The target is a NUDIX hydrolase from Chloroflexota.

Target sequence: MHTFRNMSQLNDWLLAKGVDTSSWGKNGSKTVTHLWQEYTRGEVSFQDSPPLRRVNVVQLNIRRDNQVLIEAAQEFCDGRLRHRNQPPSEKMKPGESYIDAALRCCQEELGVSPERVQIIPDTHKIIDVETESISYPGLKTQYTFHIVDATIKNLPESAFWKENEVKDKGDPIRRHYWVWQTV

Starting binder: MKSILEKLAEKIEEKNKELIKEMALIVSVGPVNINGKKHENALTLIKDDDPSNPLIILGEYTKKSKDFKPIVKYKLGLFSEKALEIVDKLKVD

The two are predicted to dock like this:
């Protein structure tokens, strides 16, 4: 694990590794400042040789019979909709187990307290993949996905909107649209 | 020097340019570990733009295929119908 004390050190490291950041912040990519924020929040770590951005993600299959819960869309505070059609997932924090990350994901995205959540450990799968990054061109990312099934007590039986309960300042998302999808 | 797998990934990207851009997808080639089992020549599809990234593994390419066709070996878990629709819309030949 390679560490940085400030953003200047991160910039120097990227340059030393031959990563061309001149295009960052354009065409859907993000800035070095954004990468620094991910690092300071503990959402990513770095490998030095070869240079890699490393991300751990939990992804939940929240089941009910033959259905899974899917986030169909997000509504922004300005009223704009973003279609998602993805299962609930979350970047894992340093030292966080996949079980703790799954419980936090349920709390943050669905407003569901841990006592309502039953994680099914026998379904746990770990997938490691290294890929190019749209967000940070020239810096490869290694994803580790922790995929696990869960059940949640007392969710609505039909599609529902959930108001965003995340108290992250500047979060532009107002609410999430959840649907039950047959598998 | 590009590998056979890299050339295949580029062909898939070229044939599916609009879908890849619209959905912010990455076509990735390289090793994938699934529960400790390593697949050296995997071709994957990843959505990289937020923490709710779907992961779809399109298959494992083998050197036995002289016509460079991918061999689809894995679909991860339970996918939404929308994620499966993306896979069905991909042009691979």
């Amino acid at each position: 694990m390679h560490t940085f004390r400030n953003m200047s050190q991160l910039n120097d490291w990227l340059l030393a590794k031959g990563v061309d950041t001149s295009s960052w912040g354009k065409n859907g990519s993000k800035t070095v400042t954004h990468l620094w924020q991910e690092y300071t929040r503990g959402e990513v770590s770095f490998q030095d040789s070869p240079p890699l951005r490393r991300v751990n993600v939990v992804q939940l299959n929240i089941r009910r019979d033959n259905q899974v819960l899917i986030e169909a869309a997000q509504e922004f505070c300005d009223g704009r909709l973003r279609h998602r059609n993805q299962p609930p997932s979350e970047k894992m924090k340093p030292g966080e187990s996949y079980i703790d990350a799954a419980l936090r994901c349920c709390q943050e995205e669905l407003g569901v307290s841990p006592e309502r959540v039953q994680i099914i450990p026998d379904t746990h799968k770990i997938i490691d993949v290294e890929t190019e990054s749209i967000s940070y061109p020239g810096l490869k990312t290694q994803y580790t996905f922790h995929i696990v099934d869960a059940t949640i007590k007392n969710l609505p039986e039909s599609a529902f909107w959930k108001e965003n309960e995340v108290k992250d300042k500047g979060d532009p998302i107002r609410r999430h649209y959840w649907v039950w999808q047959t598998v | 020097m590009k590998s056979i797998l890299e050339k295949l990934a580029e062909k898939i990207e070229e044939k599916n340019k609009e879908l890849i851009k619209e959905m912010a997808l990455i076509v990735s080639v390289g090793p994938v570990n699934i529960n400790g089992k390593k697949h050296e020549n995997a071709l994957t599809l990843i959505k990289d733009d937020d923490p709710s990234n779907p992961l779809i593994i399109l298959g494992e390419y083998t050197k036995k295929s002289k016509d460079f066709k991918p061999i689809v070996k894995y679909k991860l878990g339970l996918f939404s119908e929308k994620a499966l629709e993306i896979v069905d819309k991909l042009k691979v030949d």

None of these binders has been made or tested; all structures and binding effects are predictions.

## Round 1: G30N, T44I, F79L

The binder is modified through G30N, T44I and F79L, and its predicted affinity falls. Of the original residues, only T44, in strand 4, has a steady contact, against target V129. The variant cannot be placed reliably on the target, so its contacts offer no explanation. The starting design remains the current lead.

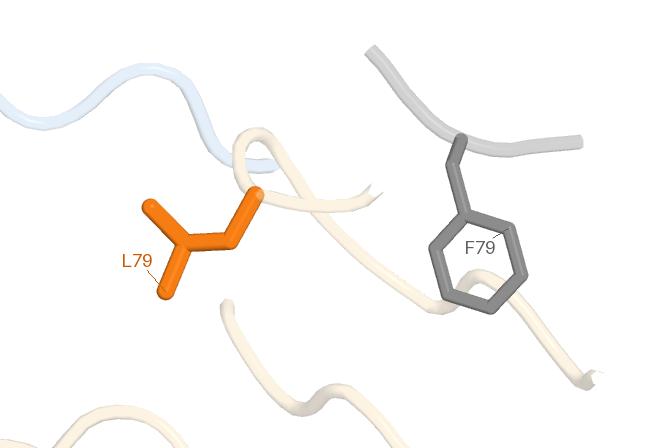
F79L, with the old side chain gray and the new one orange; target residues, blue in close-ups, are too distant to appear here. These views use one predicted model apiece and draw its polar contacts as dashes; the text follows the consensus of the predictions, so the two can differ.

## Round 2: E81V

Predicted binding by the E81V variant resembles that of the current lead. Binder E81, in helix 2, rests against target Q181 and hydrogen-bonds to it through its backbone. Valine loses both interactions, and the binder shifts, trading contacts elsewhere. The link to Q181 appears dispensable, and the lead is unchanged.

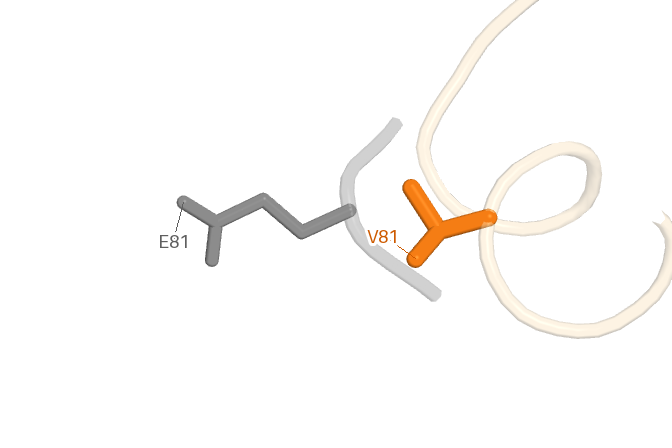
E81V, with no target residue near enough to draw.

## Round 3: D48E, P54V, F79Y

According to the prediction, D48E, P54V and F79Y make the binder better at holding the target. Binder loop residue D48 hydrogen-bonds to target S133 and Y143 and to the backbone of I134 and S135. Glutamate, one carbon longer, keeps the backbone bonds, exchanges Y143 for S135 and lies against both serines. Hydroxyl and backbone NH groups are natural partners for a carboxylate.

In the shifted pose, V54 in binder strand 5 gains a hydrophobic contact with target F145, while binder Y79 has no steady partner. The credit cannot be divided, and all three mutations pass into the current lead.

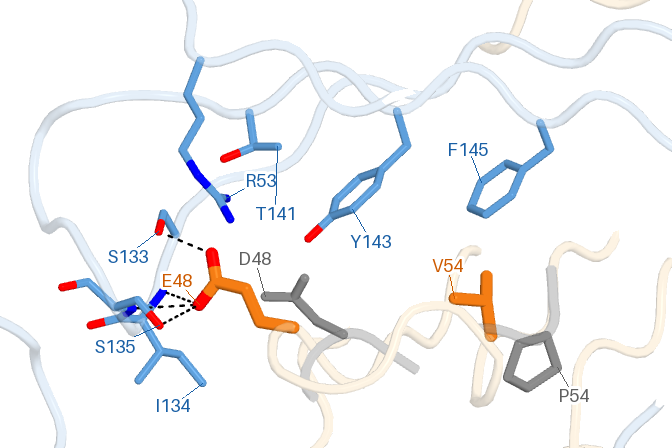
D48E and P54V, with target residues including S133, I134, S135, Y143 and F145.

## Round 4: E48W, N53T

Following E48W and N53T, the target is expected to be bound far less well than by the current lead. Binder N53 only grazes target R84 and Q86, whereas E48 is closely bonded to the target's S133–S135 loop. Replacing that carboxylate with a bulky ring is a plausible cause, but the variant has no dependable pose to confirm it.

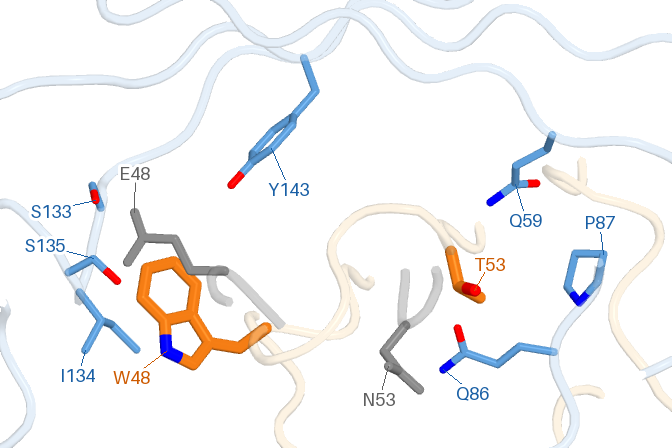
E48W and N53T, with target Q59, Q86, S133–S135 and Y143.

## Round 5: L25M, E48I, E81D

With L25M, E48I and E81D, the binder's computed affinity falls steeply. Binder L25 and E81 make only glancing contact with target I134 and Q181, respectively. Suspicion again rests on position 48, since an isoleucine side chain cannot hydrogen-bond, although no trustworthy pose emerges. The current lead stands.

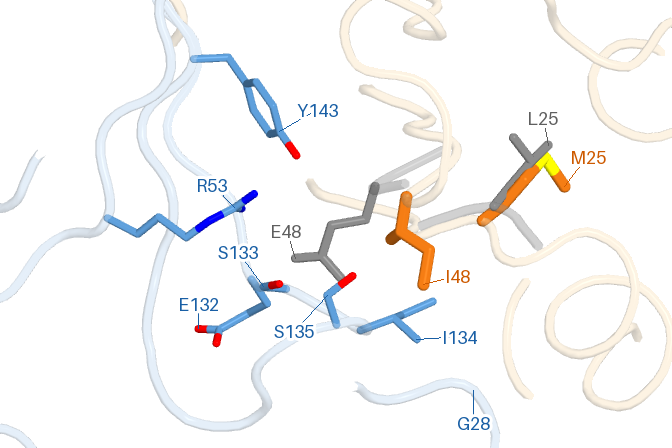
E48I and L25M, with target R53, E132–S135 and Y143.

## Round 6: I46V, E48K

Modelled binding by the I46V, E48K variant trails that of the current lead. In binder strand 4, I46 sits against target T131 and Y143; the smaller valine scarcely reaches T131. Lysine at 48 leans on target I134 but makes none of glutamate's hydrogen bonds. Either loss could matter, and neither mutation is kept.

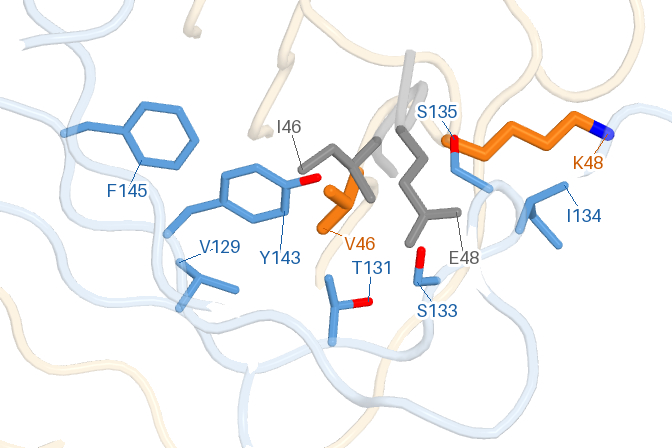
E48K and I46V, with target T131, S133–S135, Y143 and F145.

## Round 7: E81D

By the prediction, E81D makes the binder no better or worse at holding the target. Shortening the side chain removes only a marginal contact with target Q181, and the current lead stays. This suggests that the loss in round 5 comes from the other mutations there.

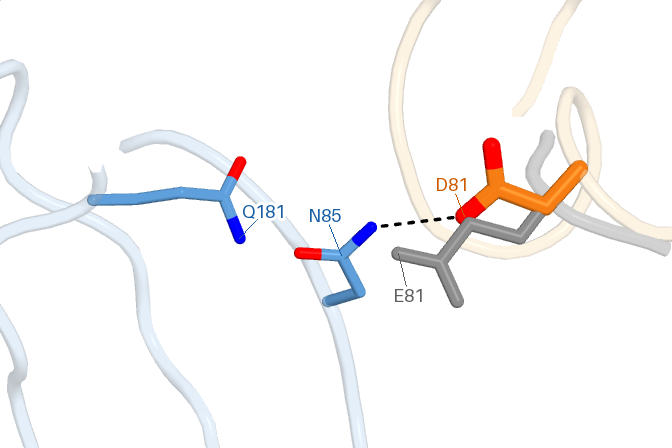
E81D, with target N85 and Q181.

## Round 8: S52Q

After S52Q, the target is predicted to be bound about as well as by the current lead. Binder S52, in strand 5, hydrogen-bonds to target Q86. Glutamine instead lies against target S89 and bonds to it through its own backbone. The trade appears even and is not carried forward.

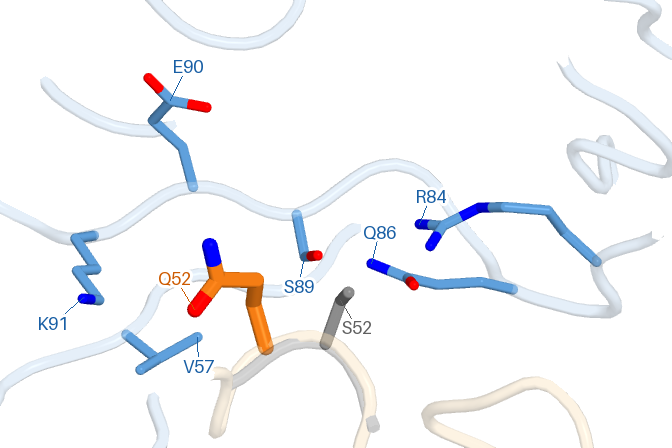
S52Q, with target R84, Q86, S89 and K91.

## Round 9: D49W, S52N, Y74L

The binder takes on D49W, S52N and Y74L, and its predicted affinity drops. Loop position 49 has no steady partner before or after. Asparagine at 52 loses the bond to target Q86, and leucine at 74, in strand 6, only brushes target I127, where tyrosine rests. Binder E48 also loses part of its hold on target S135. These losses may add up, and the variant is set aside.

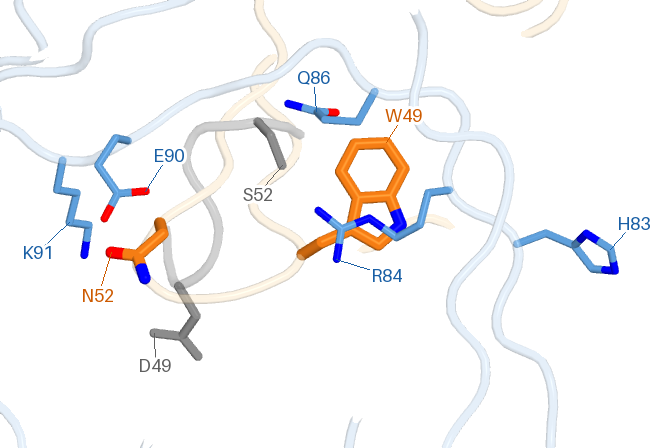
S52N and D49W, with target H83, R84, Q86, E90 and K91.

## Round 10: Y74F

Computed binding by the Y74F variant is similar to that of the current lead. Without its hydroxyl, the ring leaves target I127 and just skims K125. That contact with I127 therefore seems to contribute little. The lead retains tyrosine.

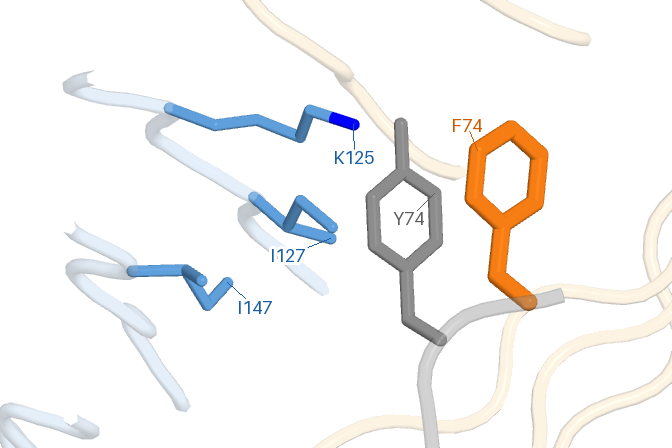
Y74F, with target K125, I127 and I147.

## Round 11: E48L, K75H

The prediction is that E48L and K75H make the binder worse at holding the target. Leucine forfeits the hydrogen bonds to the target's S133–S135 loop, while histidine loses only a faint contact with target Q59. The binder shifts, and its L76 leaves target F145. The missing carboxylate is the likelier cause, and neither mutation is adopted.

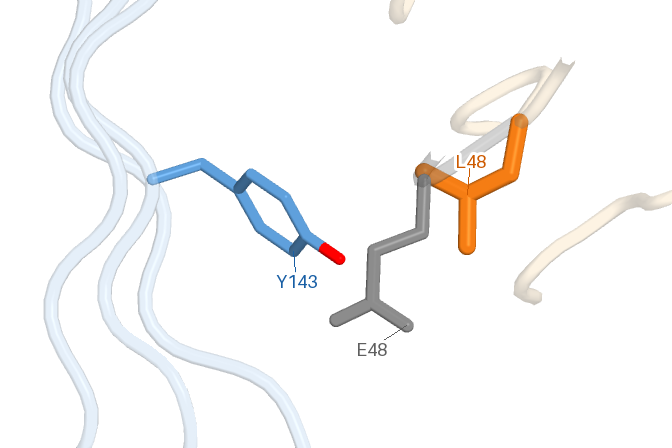
E48L, with target Y143.

## Round 12: I46L

Following I46L, the target is expected to be held about as well as by the current lead, which stays in place. Leucine meets target T131 and Y143 just as isoleucine does. Hydrophobic bulk probably matters more here than where the side chain branches.

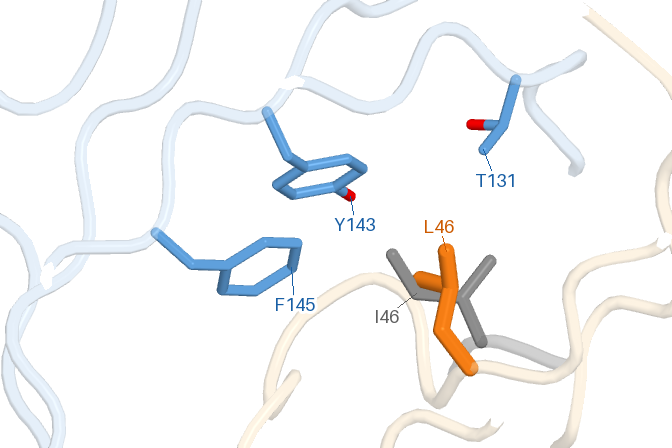
I46L, with target T131, Y143 and F145.

## Round 13: N53L

The binder is altered through N53L alone, and its predicted affinity rises sharply. In strand 5, asparagine hardly engages target R84 and Q86. Leucine settles against I127, F145 and I147 on the target's strands, and its backbone hydrogen-bonds to target Q59. Covering this nonpolar patch with a nonpolar side chain probably explains the gain.

Binder Y74 and L76 give up their contacts with that patch, while I46 gains target F145 and K47 gains target Q86. N53L joins the current lead.

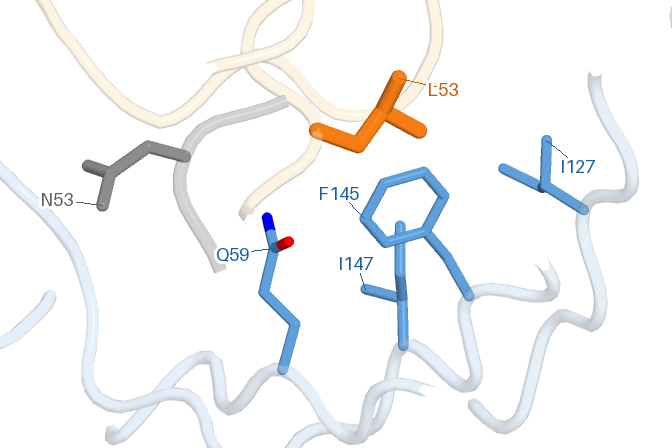
N53L, with target Q59, I127, F145 and I147.

## Round 14: I46T, E48M

Predicted binding by the I46T, E48M variant lags far behind that of the current lead. Binder I46 now contacts target V129, Y143 and F145, and the smaller, polar threonine loses them all. Methionine at 48 touches target I134 but forms no hydrogen bonds, and the pose moves. Both changes plausibly hurt, and both are dropped.

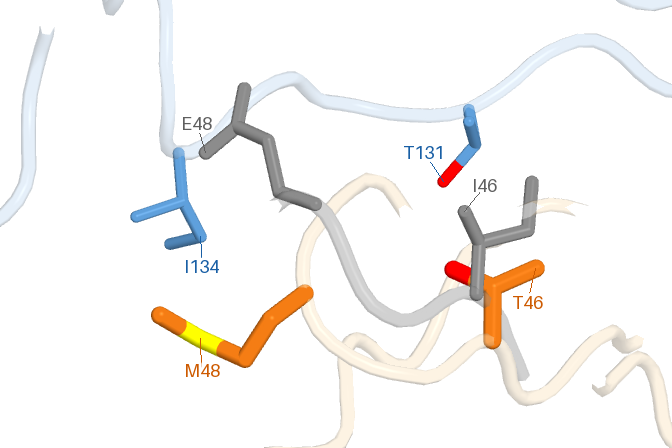
E48M and I46T, with target T131 and I134.

## Round 15: K47L, L76G

According to the prediction, K47L and L76G make the binder much better at holding the target. In binder strand 4, K47 hydrogen-bonds to target Q86 but puts a positive charge near target R84. Leucine gives up the bond and removes the likely repulsion. In binder strand 6, L76 has no steady contact, whereas glycine bonds to target Q86 through its backbone, perhaps because it can approach more closely.

Binder M23 also gains contact with target R82 and R84, and binder A24 with target I134. Neither mutation is tested alone, and both enter the current lead.

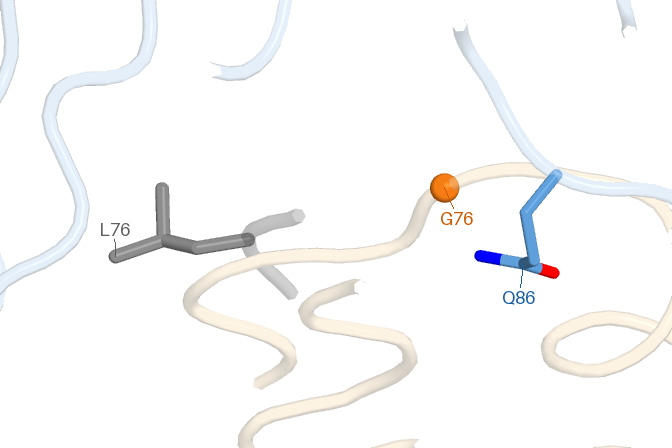
L76G, with target Q86.

## Round 16: D49R, L78R, E81A

After D49R, L78R and E81A, the target is predicted to be bound far more weakly than by the current lead. By now, binder D49 forms salt bridges with target K30 and R82, which would be expected to repel arginine. In binder helix 2, L78 pairs backbones with target N85 and rests on Q181, to which binder E81 hydrogen-bonds. With no reliable pose for the variant, the cause remains open. The lead is retained.

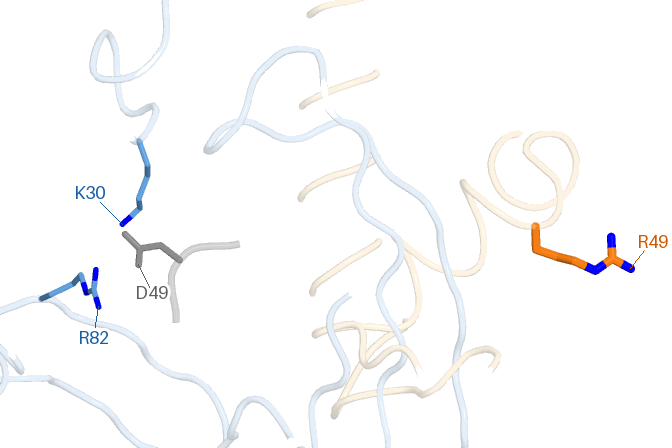
D49R, with target K30 and R82.

## Round 17: I34G, E48D

The binder receives I34G and E48D, and its computed affinity falls a long way. In binder strand 2, I34 lies against target K125 and I127; glycine removes that packing and generally suits strands poorly. Aspartate at 48 still bonds to target S135 and Y143, but loses S133, the loop backbone and the salt bridge that glutamate now makes with target R53. Aspartate does reach that backbone in the starting design, so its shortness may not be the whole explanation. Neither mutation is kept.

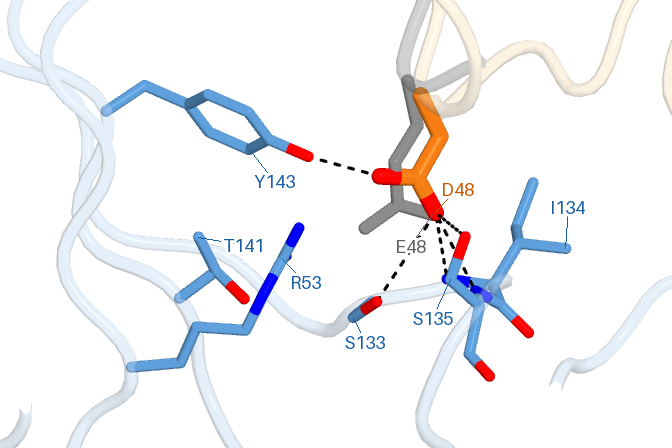
E48D, with target R53, S133–S135 and Y143.

## Round 18: S28M

Modelled binding by the S28M variant is close to that of the current lead. In binder strand 1, methionine keeps serine's contact with target T131 and adds V129, but binder T44 loses its own contact with V129. One contact seems to replace another, and the lead is unchanged.

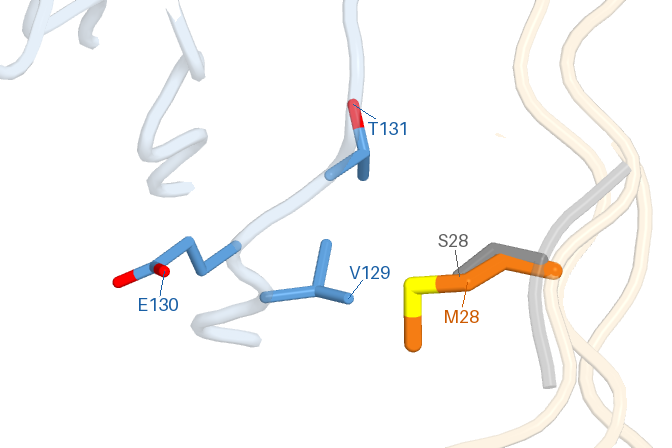
S28M, with target V129, E130 and T131.

## What the predictions favor

The best design comes from round 15 and carries K47L, D48E, N53L, P54V, L76G and F79Y. It is predicted to bind far better than the starting design, with a confidently modelled interface.

Final binder: MKSILEKLAEKIEEKNKELIKEMALIVSVGPVNINGKKHENALTLILEDDPSLVLIILGEYTKKSKDFKPIVKYKGGLYSEKALEIVDKLKVD

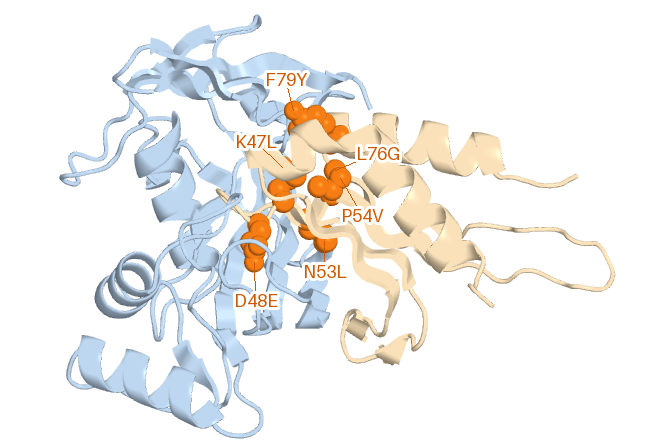
The final complex, with the target pale blue, the binder pale orange and side chains that differ from the start as orange spheres.

The predictions favor hydrophobic side chains against the target's strands. The clearest case is leucine at binder position 53, covering target I127, F145 and I147. Isoleucine or leucine suits binder position 46, beside target Y143 and F145. Binder I34 adds packing, while its neighbors N33 and N35 pair backbones with target D128 and I126.

At the target's S133–S135 loop, they favor glutamate at binder position 48. Every variant replacing it fares worse, although each also carries another mutation. Around the target's R82–Q86 stretch, they favor uncharged leucine at binder position 47 together with glycine at 76. In that design, binder D49 and D50 form salt bridges with the target's basic residues, and binder L78 and Y79 lie against target N85.

Binder positions 28, 52, 74 and 81 tolerate the single mutations tried, without predicted gain. On the evidence of combined mutations, the changes to avoid are replacing E48, shrinking I34 or I46, and placing positive charge near target K30, R82 or R84.